# Nanobody mutations against chicken ciliary neurotrophic factor

The starting design was a 124-residue nanobody that lay across a helical face of chicken ciliary neurotrophic factor, mainly through CDR2 and CDR3. All structures and binding outcomes here were computed, and none was measured experimentally.

Target sequence: MAAADTPSATLRHHDLCSRGIRLARKMRSDVTDLLDIYVERQGLDASISVAAVDGVPTAAVERWAEQTGTQRLLDNLAAYRAFRTLLAQMLEEQRELLGDTDAELGPALAAMLLQVSAFVYHLEELLELESRGAPAEEGSEPPAPPRLSLFEQKLRGLRVLRELAQWAVRSVRDLRQLSKHGPGSGAALGLPESQ

Starting design: ELQLVESGGGLVQAGGSLTVSCAASGRISSSINFGWSRQAPGKERELVAGILSGGFTAYADSVKGRFTISRDNAKNTLYLQMNSLKPEDTAMYYCAAYYLRRDSSGRLTASSYWGQGTQVTVSG

Computed backbone of the complex, before any changes:
Amino acid sequence: MAAADTPSATLRHHDLCSRGIRLARKMRSDVTDLLDIYVERQGLDASISVAAVDGVPTAAVERWAEQTGTQRLLDNLAAYRAFRTLLAQMLEEQRELLGDTDAELGPALAAMLLQVSAFVYHLEELLELESRGAPAEEGSEPPAPPRLSLFEQKLRGLRVLRELAQWAVRSVRDLRQLSKHGPGSGAALGLPESQ
Amino acid sequence: ELQLVESGGGLVQAGGSLTVSCAASGRISSSINFGWSRQAPGKERELVAGILSGGFTAYADSVKGRFTISRDNAKNTLYLQMNSLKPEDTAMYYCAAYYLRRDSSGRLTASSYWGQGTQVTVSG
């Protein structure tokens, strides 16, 4: 029997989902604030459109209702692991370009990286409770950034933060569904329930 | 104004344990997140452990299962308990605080505060 199917494990699972929802809401609020700082400090037009960027997870999903709770958790984990890497790259780029002289953008990126890192850990704990275990993270160092102009680096960073904001919204929805219906709920066509 | 002072570093043999501490003084709000970062010679500073105001923790993969971050709110002190130490854990360990706040006009600001660091050296 999966750990989430016992009464005490069910209460613990619900509690972890509730805590995850609170962190995801805080991340959404804080990344919205970070976007204001980012646009101001990078000298960007707040309305500038940025195309999709390879390696930046997209929050949009067309068949959201068909996902199981476990699929939602695994998608979240993969996305936030990617955001952790991307934010770390952005923070390093700031140190290389500006040194330690930007009193606001560097600290704001570092604060967001900490929150995303904590959310990754939280998602791993949720998967462990479901007796699935979190998939091993790819242990490679981040790839060298592409050879982008400074402006292209700024636009890539803007896209990262915008997608993170959308992912935080999605994560609240995902965790609410998981809290109400457990890991096997949803349209689980083709997925073994007991496996 | 927030000030951070690390202590507890030293020399320890591989496989040993050590606890480093960070005393925080000044105005500490519930919205401040804390972390331990380290910088080894010739390497970039890396976040090794963090603790959020809501009690969430995060660890770098290289220290997961070996290091534990905690805080004592009554003493305004962060701890990093380091077990099963390895030579590659040798570094200057820094305590940091990160927060966003709004000024009286509603304008968002971001700050980080850092201690001077405490050296941890793992021999063998």

Numbering is sequential along each chain, not by an antibody scheme. Binder Leu52, Phe56, Ala58 and Tyr98 covered a largely nonpolar patch that included target Leu23, Ala111, Leu114 and Ala118. Around it, binder Lys64, Arg102 and Arg107 formed salt bridges with target Glu124, Asp33 and Glu40, respectively. Each design was made from the current lead, the best design up to that point.

## 1. L108K

The L108K variant had lower predicted affinity than the starting design. In CDR3, Leu108 had rested against target Asp33 and Ile37. Lysine formed salt bridges with target Asp33 and Asp36 but left Ile37, and binder Arg102 lost its own bridge to Asp33. The new charge pairs apparently did not repay those losses.

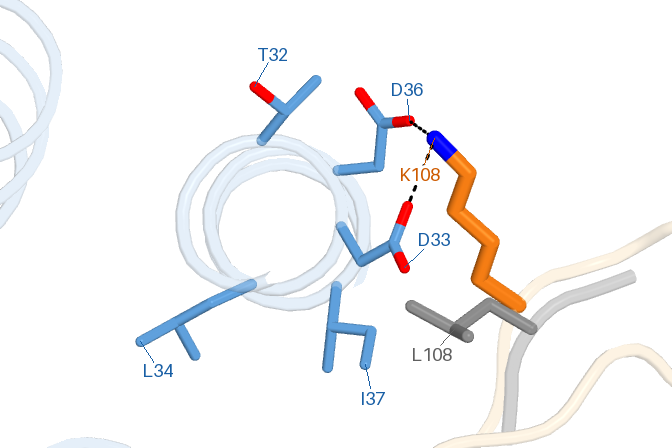
L108K near target Asp33, Asp36 and Ile37, with the old side chain gray, the new one orange and target residues blue. Throughout, dashed lines are the polar contacts of just the one model drawn; the discussion ignores those that don't recur across predictions.

## 2. G55D+L108W+A110P

With G55D+L108W+A110P, predicted binding deteriorated sharply versus the current lead. Binder Gly55 had grazed target Arg19, Leu108 had met target Asp33 and Ile37, and Ala110 had sat against target Pro107 and Ala108. The variant could not be placed reliably, so no new contacts explain the drop. Tryptophan's bulk or proline's rigidity may have disturbed CDR3.

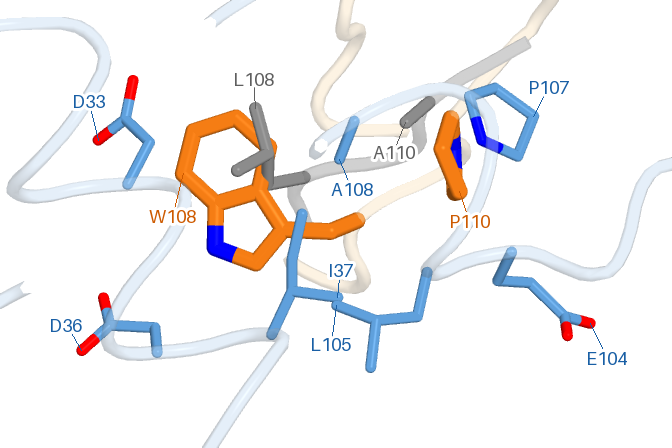
A110P and L108W near target Asp33, Ile37, Pro107 and Ala108.

## 3. N33M

The predicted effect of N33M on binding was favorable, and this design became the current lead. In CDR1, Asn33 had packed only against target Leu114, whereas methionine also reached Ala111 and Gln115. Its longer, nonpolar side chain probably suited this patch, outweighing the lost contact between binder Leu52 and target Leu23.

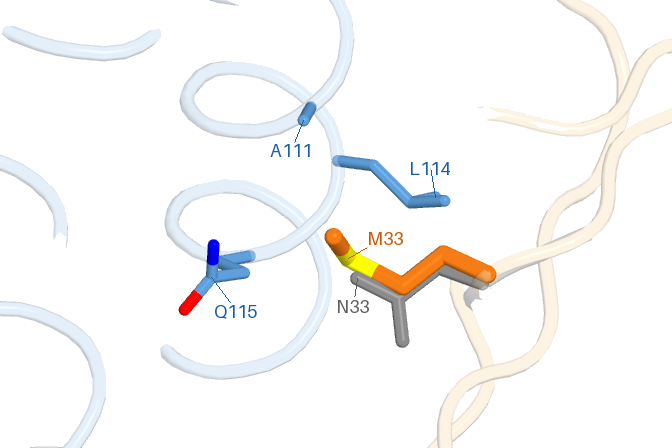
N33M beside target Ala111, Leu114 and Gln115.

## 4. G50M+F56S+Y98W+A110H

G50M+F56S+Y98W+A110H was predicted to be a large impairment. The nanobody adopted a different pose: binder residue 56 left target Arg19, Leu23 and His122 for Leu91 and Glu92, while binder Trp98 and His110 met target Arg84. Binder Met50 lay against target Leu113, Leu114 and Ser117. Removing an aromatic ring while enlarging other side chains may have spoiled the original fit.

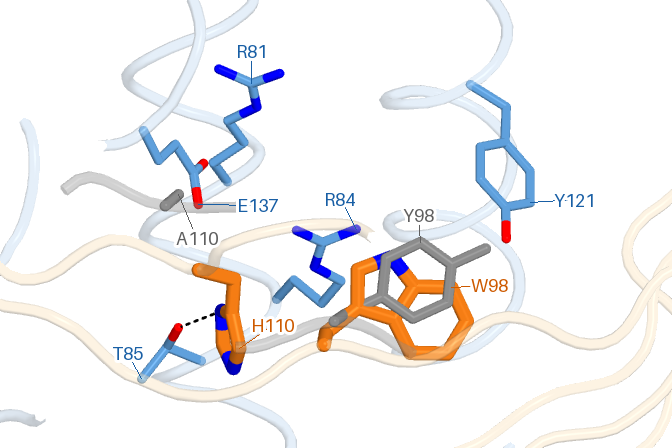
A110H and Y98W near target Arg84, Thr85, Tyr121 and Glu137, with the old binder laid onto the new pose.

## 5. I32Y+A58F+S112Q

The I32Y+A58F+S112Q variant was predicted to bind more readily than the current lead, and all three mutations were carried forward. In CDR2, Phe58 kept alanine's contacts with target Ser117 and Ala118 and added Leu114 and Tyr121. Binder residue 32 still had no stable contact, and residue 112 stayed on target Pro107. The ring's wider coverage was the likeliest cause, though this design did not isolate it.

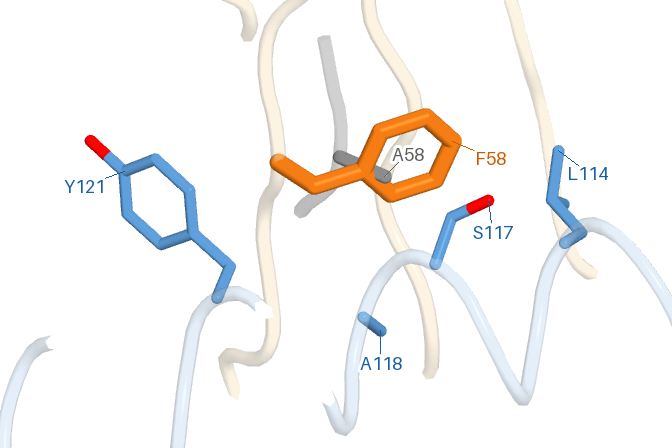
A58F beside target Leu114, Ser117, Ala118 and Tyr121.

## 6. F34Y+G54F+T109K

With F34Y+G54F+T109K applied, predicted binding was maintained, and the current lead stayed. Binder residue 54 exchanged a backbone hydrogen bond to target Arg19 for packing against Arg22 and Lys26. Binder Lys109 formed a salt bridge with target Glu104, and residue 34 still only brushed target Leu114. Losses elsewhere, including binder Phe56's contact with target Leu23, may have offset the gains.

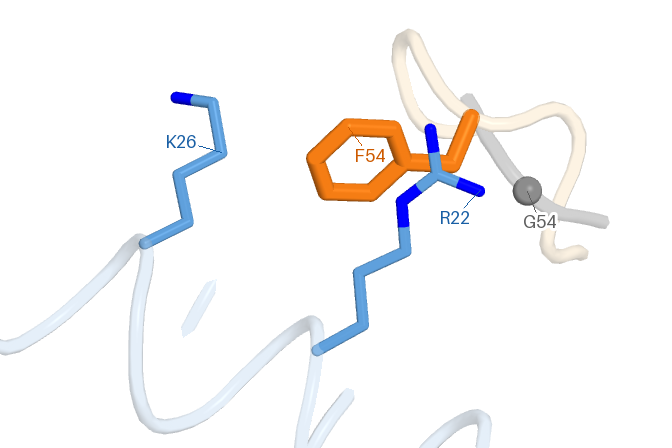
G54F beside target Arg22 and Lys26.

## 7. S31N+M33N+F58L+Q112G

The S31N+M33N+F58L+Q112G variant had far lower predicted affinity than the current lead. Binder Asn33 gave up methionine's packing against target Ala111, Leu114 and Gln115, and Gly112 scarcely reached target Pro107. Binder Leu58 kept phenylalanine's partners, and residue 31 remained without a stable contact. Shrinking several interface side chains together probably loosened the fit.

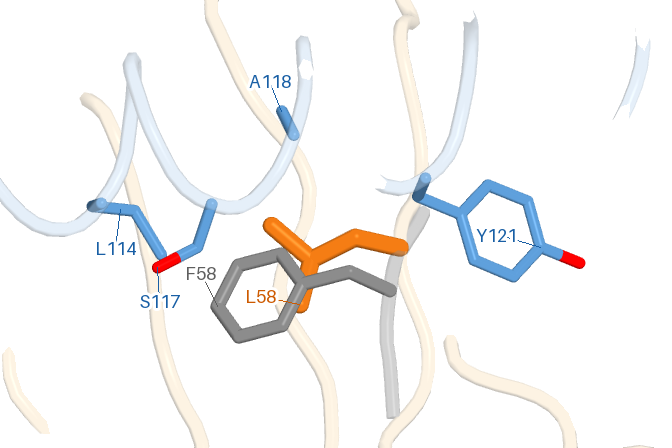
F58L beside target Leu114, Ser117, Ala118 and Tyr121.

## 8. S53D+G54D+T57A+Y99Q

With S53D+G54D+T57A+Y99Q, computed binding improved slightly, and this design became the current lead. Binder Asp53 grazed target Lys26, while Asp54 lost glycine's hydrogen bond to target Arg19. Binder residues 57 and 99 made little or no contact before or after. The aspartates may have complemented this basic stretch of the target, but direct contacts did not explain the gain.

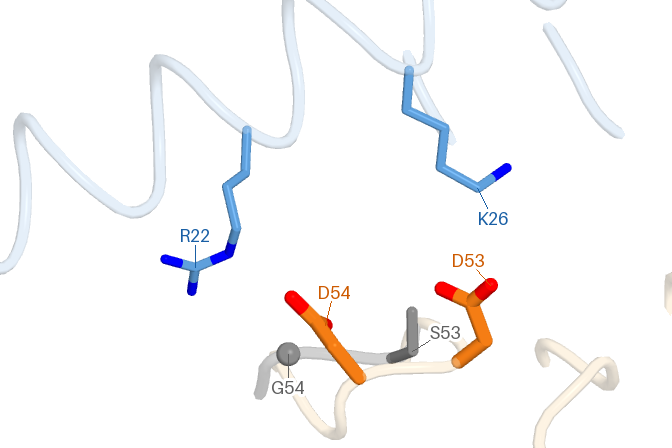
G54D and S53D near target Arg22 and Lys26.

## 9. A57T

The modelled effect of A57T was neutral, and the reversion was not kept. Either side chain only skimmed target Tyr121, although binder Leu108 gained contact with target Leu34. This suggested that T57A had contributed little to the previous gain.

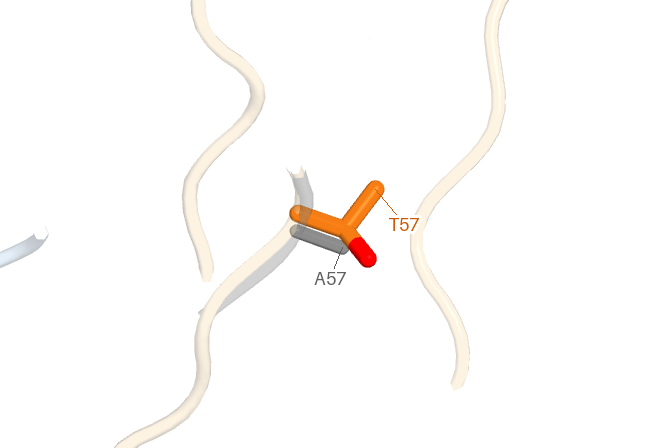
A57T, with no target residue close enough to be drawn.

## 10. F56W+Y98W+L100W

F56W+Y98W+L100W was a predicted impairment. Binder Trp100 reached well beyond leucine's contact with target Ala111 and hydrogen-bonded to Asp30, while Trp98 kept tyrosine's partners. However, binder Trp56 lost target Ala118, Tyr121 and His122, and binder Arg102 lost a salt bridge to Asp30. The larger rings may have displaced better interactions than they added.

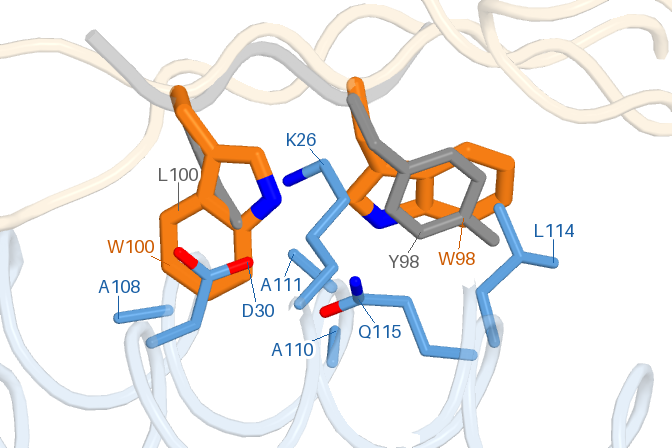
L100W and Y98W near target Asp30, Ala111, Leu114 and Gln115.

## 11. S111Y

The S111Y variant was expected to bind about as readily as the current lead and was not adopted. Tyrosine, like serine, hardly touched target Pro107, so the ring apparently found little to cover. A new salt bridge between binder Asp53 and target Lys26 brought no evident benefit.

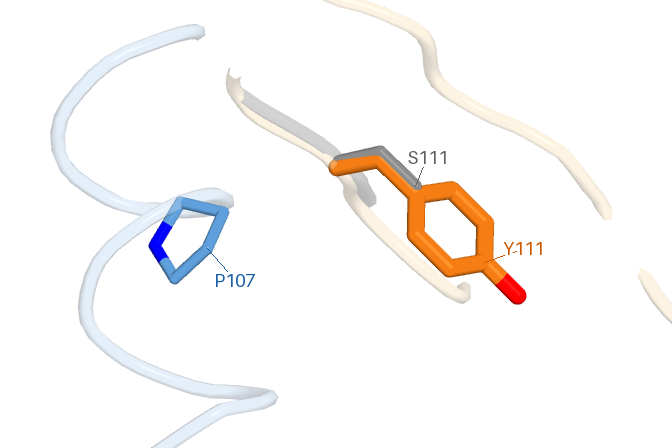
S111Y near target Pro107.

## 12. F58T

With F58T applied, predicted binding was reduced. Threonine hydrogen-bonded to the backbone of target Ser117 and still met Ala118 and Tyr121, but no longer reached Leu114. Binder Phe56 also lost target Tyr121. This single mutation supported the idea that broad nonpolar coverage mattered more here than a hydrogen bond.

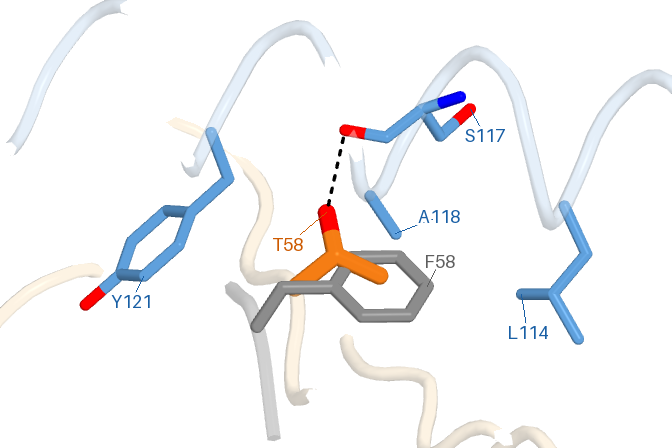
F58T beside target Leu114, Ser117, Ala118 and Tyr121.

## 13. M33Y+A57T+R101Y

The M33Y+A57T+R101Y variant had lower computed affinity than the current lead. Binder Tyr33 reached target Lys26 and hydrogen-bonded to Gln115 but lost Ala111, and binder Arg102 lost its bridge to target Asp30. A57T alone had been neutral and binder residue 101 made no stable contact, so a poorer fit of the rigid ring at position 33 was the likeliest cause.

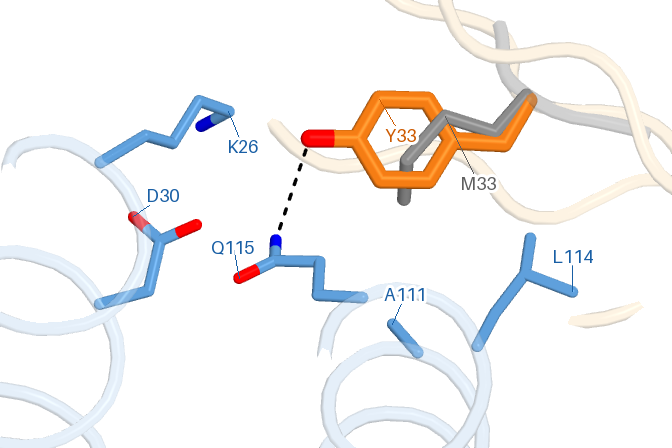
M33Y near target Lys26, Ala111, Leu114 and Gln115.

## 14. D54G+D103S+T109K+Q112S

With D54G+D103S+T109K+Q112S, predicted binding slipped slightly versus the current lead. Binder residues 54 and 103 had no stable contacts either way, Lys109 brushed target Glu104, and Ser112 stayed on target Pro107. Elsewhere, binder Leu52 traded target Leu23 for Gln115, and Tyr98 lost target Ala111. These shifts pointed to no single mutation.

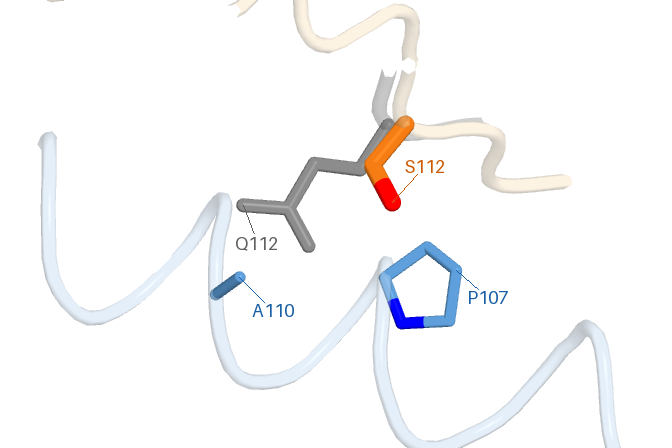
Q112S near target Pro107 and Ala110.

## 15. Y32F+M33S+R101S+Q112S

The predicted effect of Y32F+M33S+R101S+Q112S was neutral, and the current lead stayed. Binder Ser33 retained only a glancing contact with target Leu114, Ser112 stayed on target Pro107, and binder residues 32 and 101 had no stable contacts. A new salt bridge from binder Asp53 to target Lys26 may have compensated, but the contacts did not clearly explain why losing methionine was tolerated.

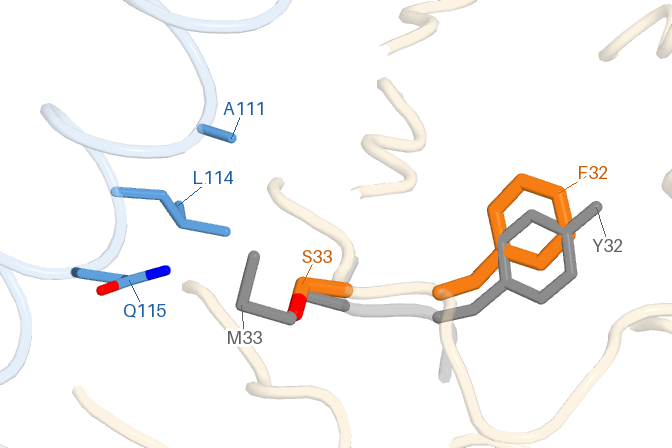
M33S and Y32F, shown with target Ala111, Leu114 and Gln115.

## The final design and what the predictions favor

Design 8 was the best overall, with far better predicted binding than the start and a confidently modelled interface. It carried I32Y+N33M+S53D+G54D+T57A+A58F+Y99Q+S112Q.

Final design: ELQLVESGGGLVQAGGSLTVSCAASGRISSSYMFGWSRQAPGKERELVAGILDDGFAFYADSVKGRFTISRDNAKNTLYLQMNSLKPEDTAMYYCAAYQLRRDSSGRLTASQYWGQGTQVTVSG

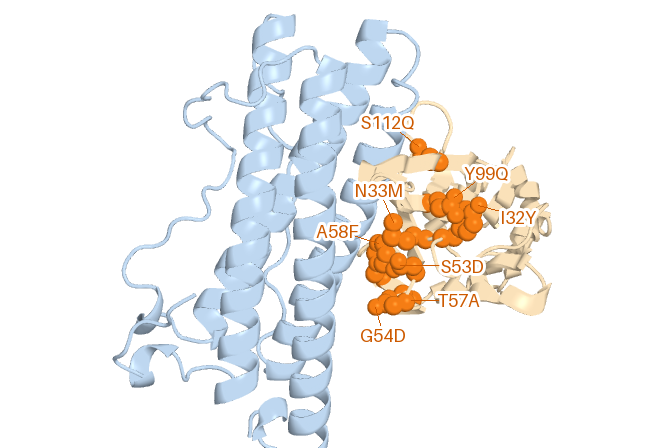
The final complex, with the target pale blue, the binder pale orange and side chains that differ from the start as orange spheres.

The predictions favored nonpolar coverage of the target helix bearing Ala111, Leu114, Ala118 and Tyr121. Single mutations supported phenylalanine over threonine at binder position 58 and methionine over asparagine at 33, although serine at 33 was tolerated in one combination. Binder Leu52, Phe56 and Tyr98 completed this core. At its edges, binder Leu108 covered target Ile37, and binder Ala110 and Gln112 met target Pro107. Basic side chains flanked the core, with binder Arg102 paired to target Asp30 and Asp33, and binder Lys64 to target Glu124.

The predictions disfavored trading nonpolar packing for a charge at binder position 108 or a hydrogen bond at 58. They also disfavored combinations that replaced binder Phe56, or that enlarged or shrank several interface side chains at once.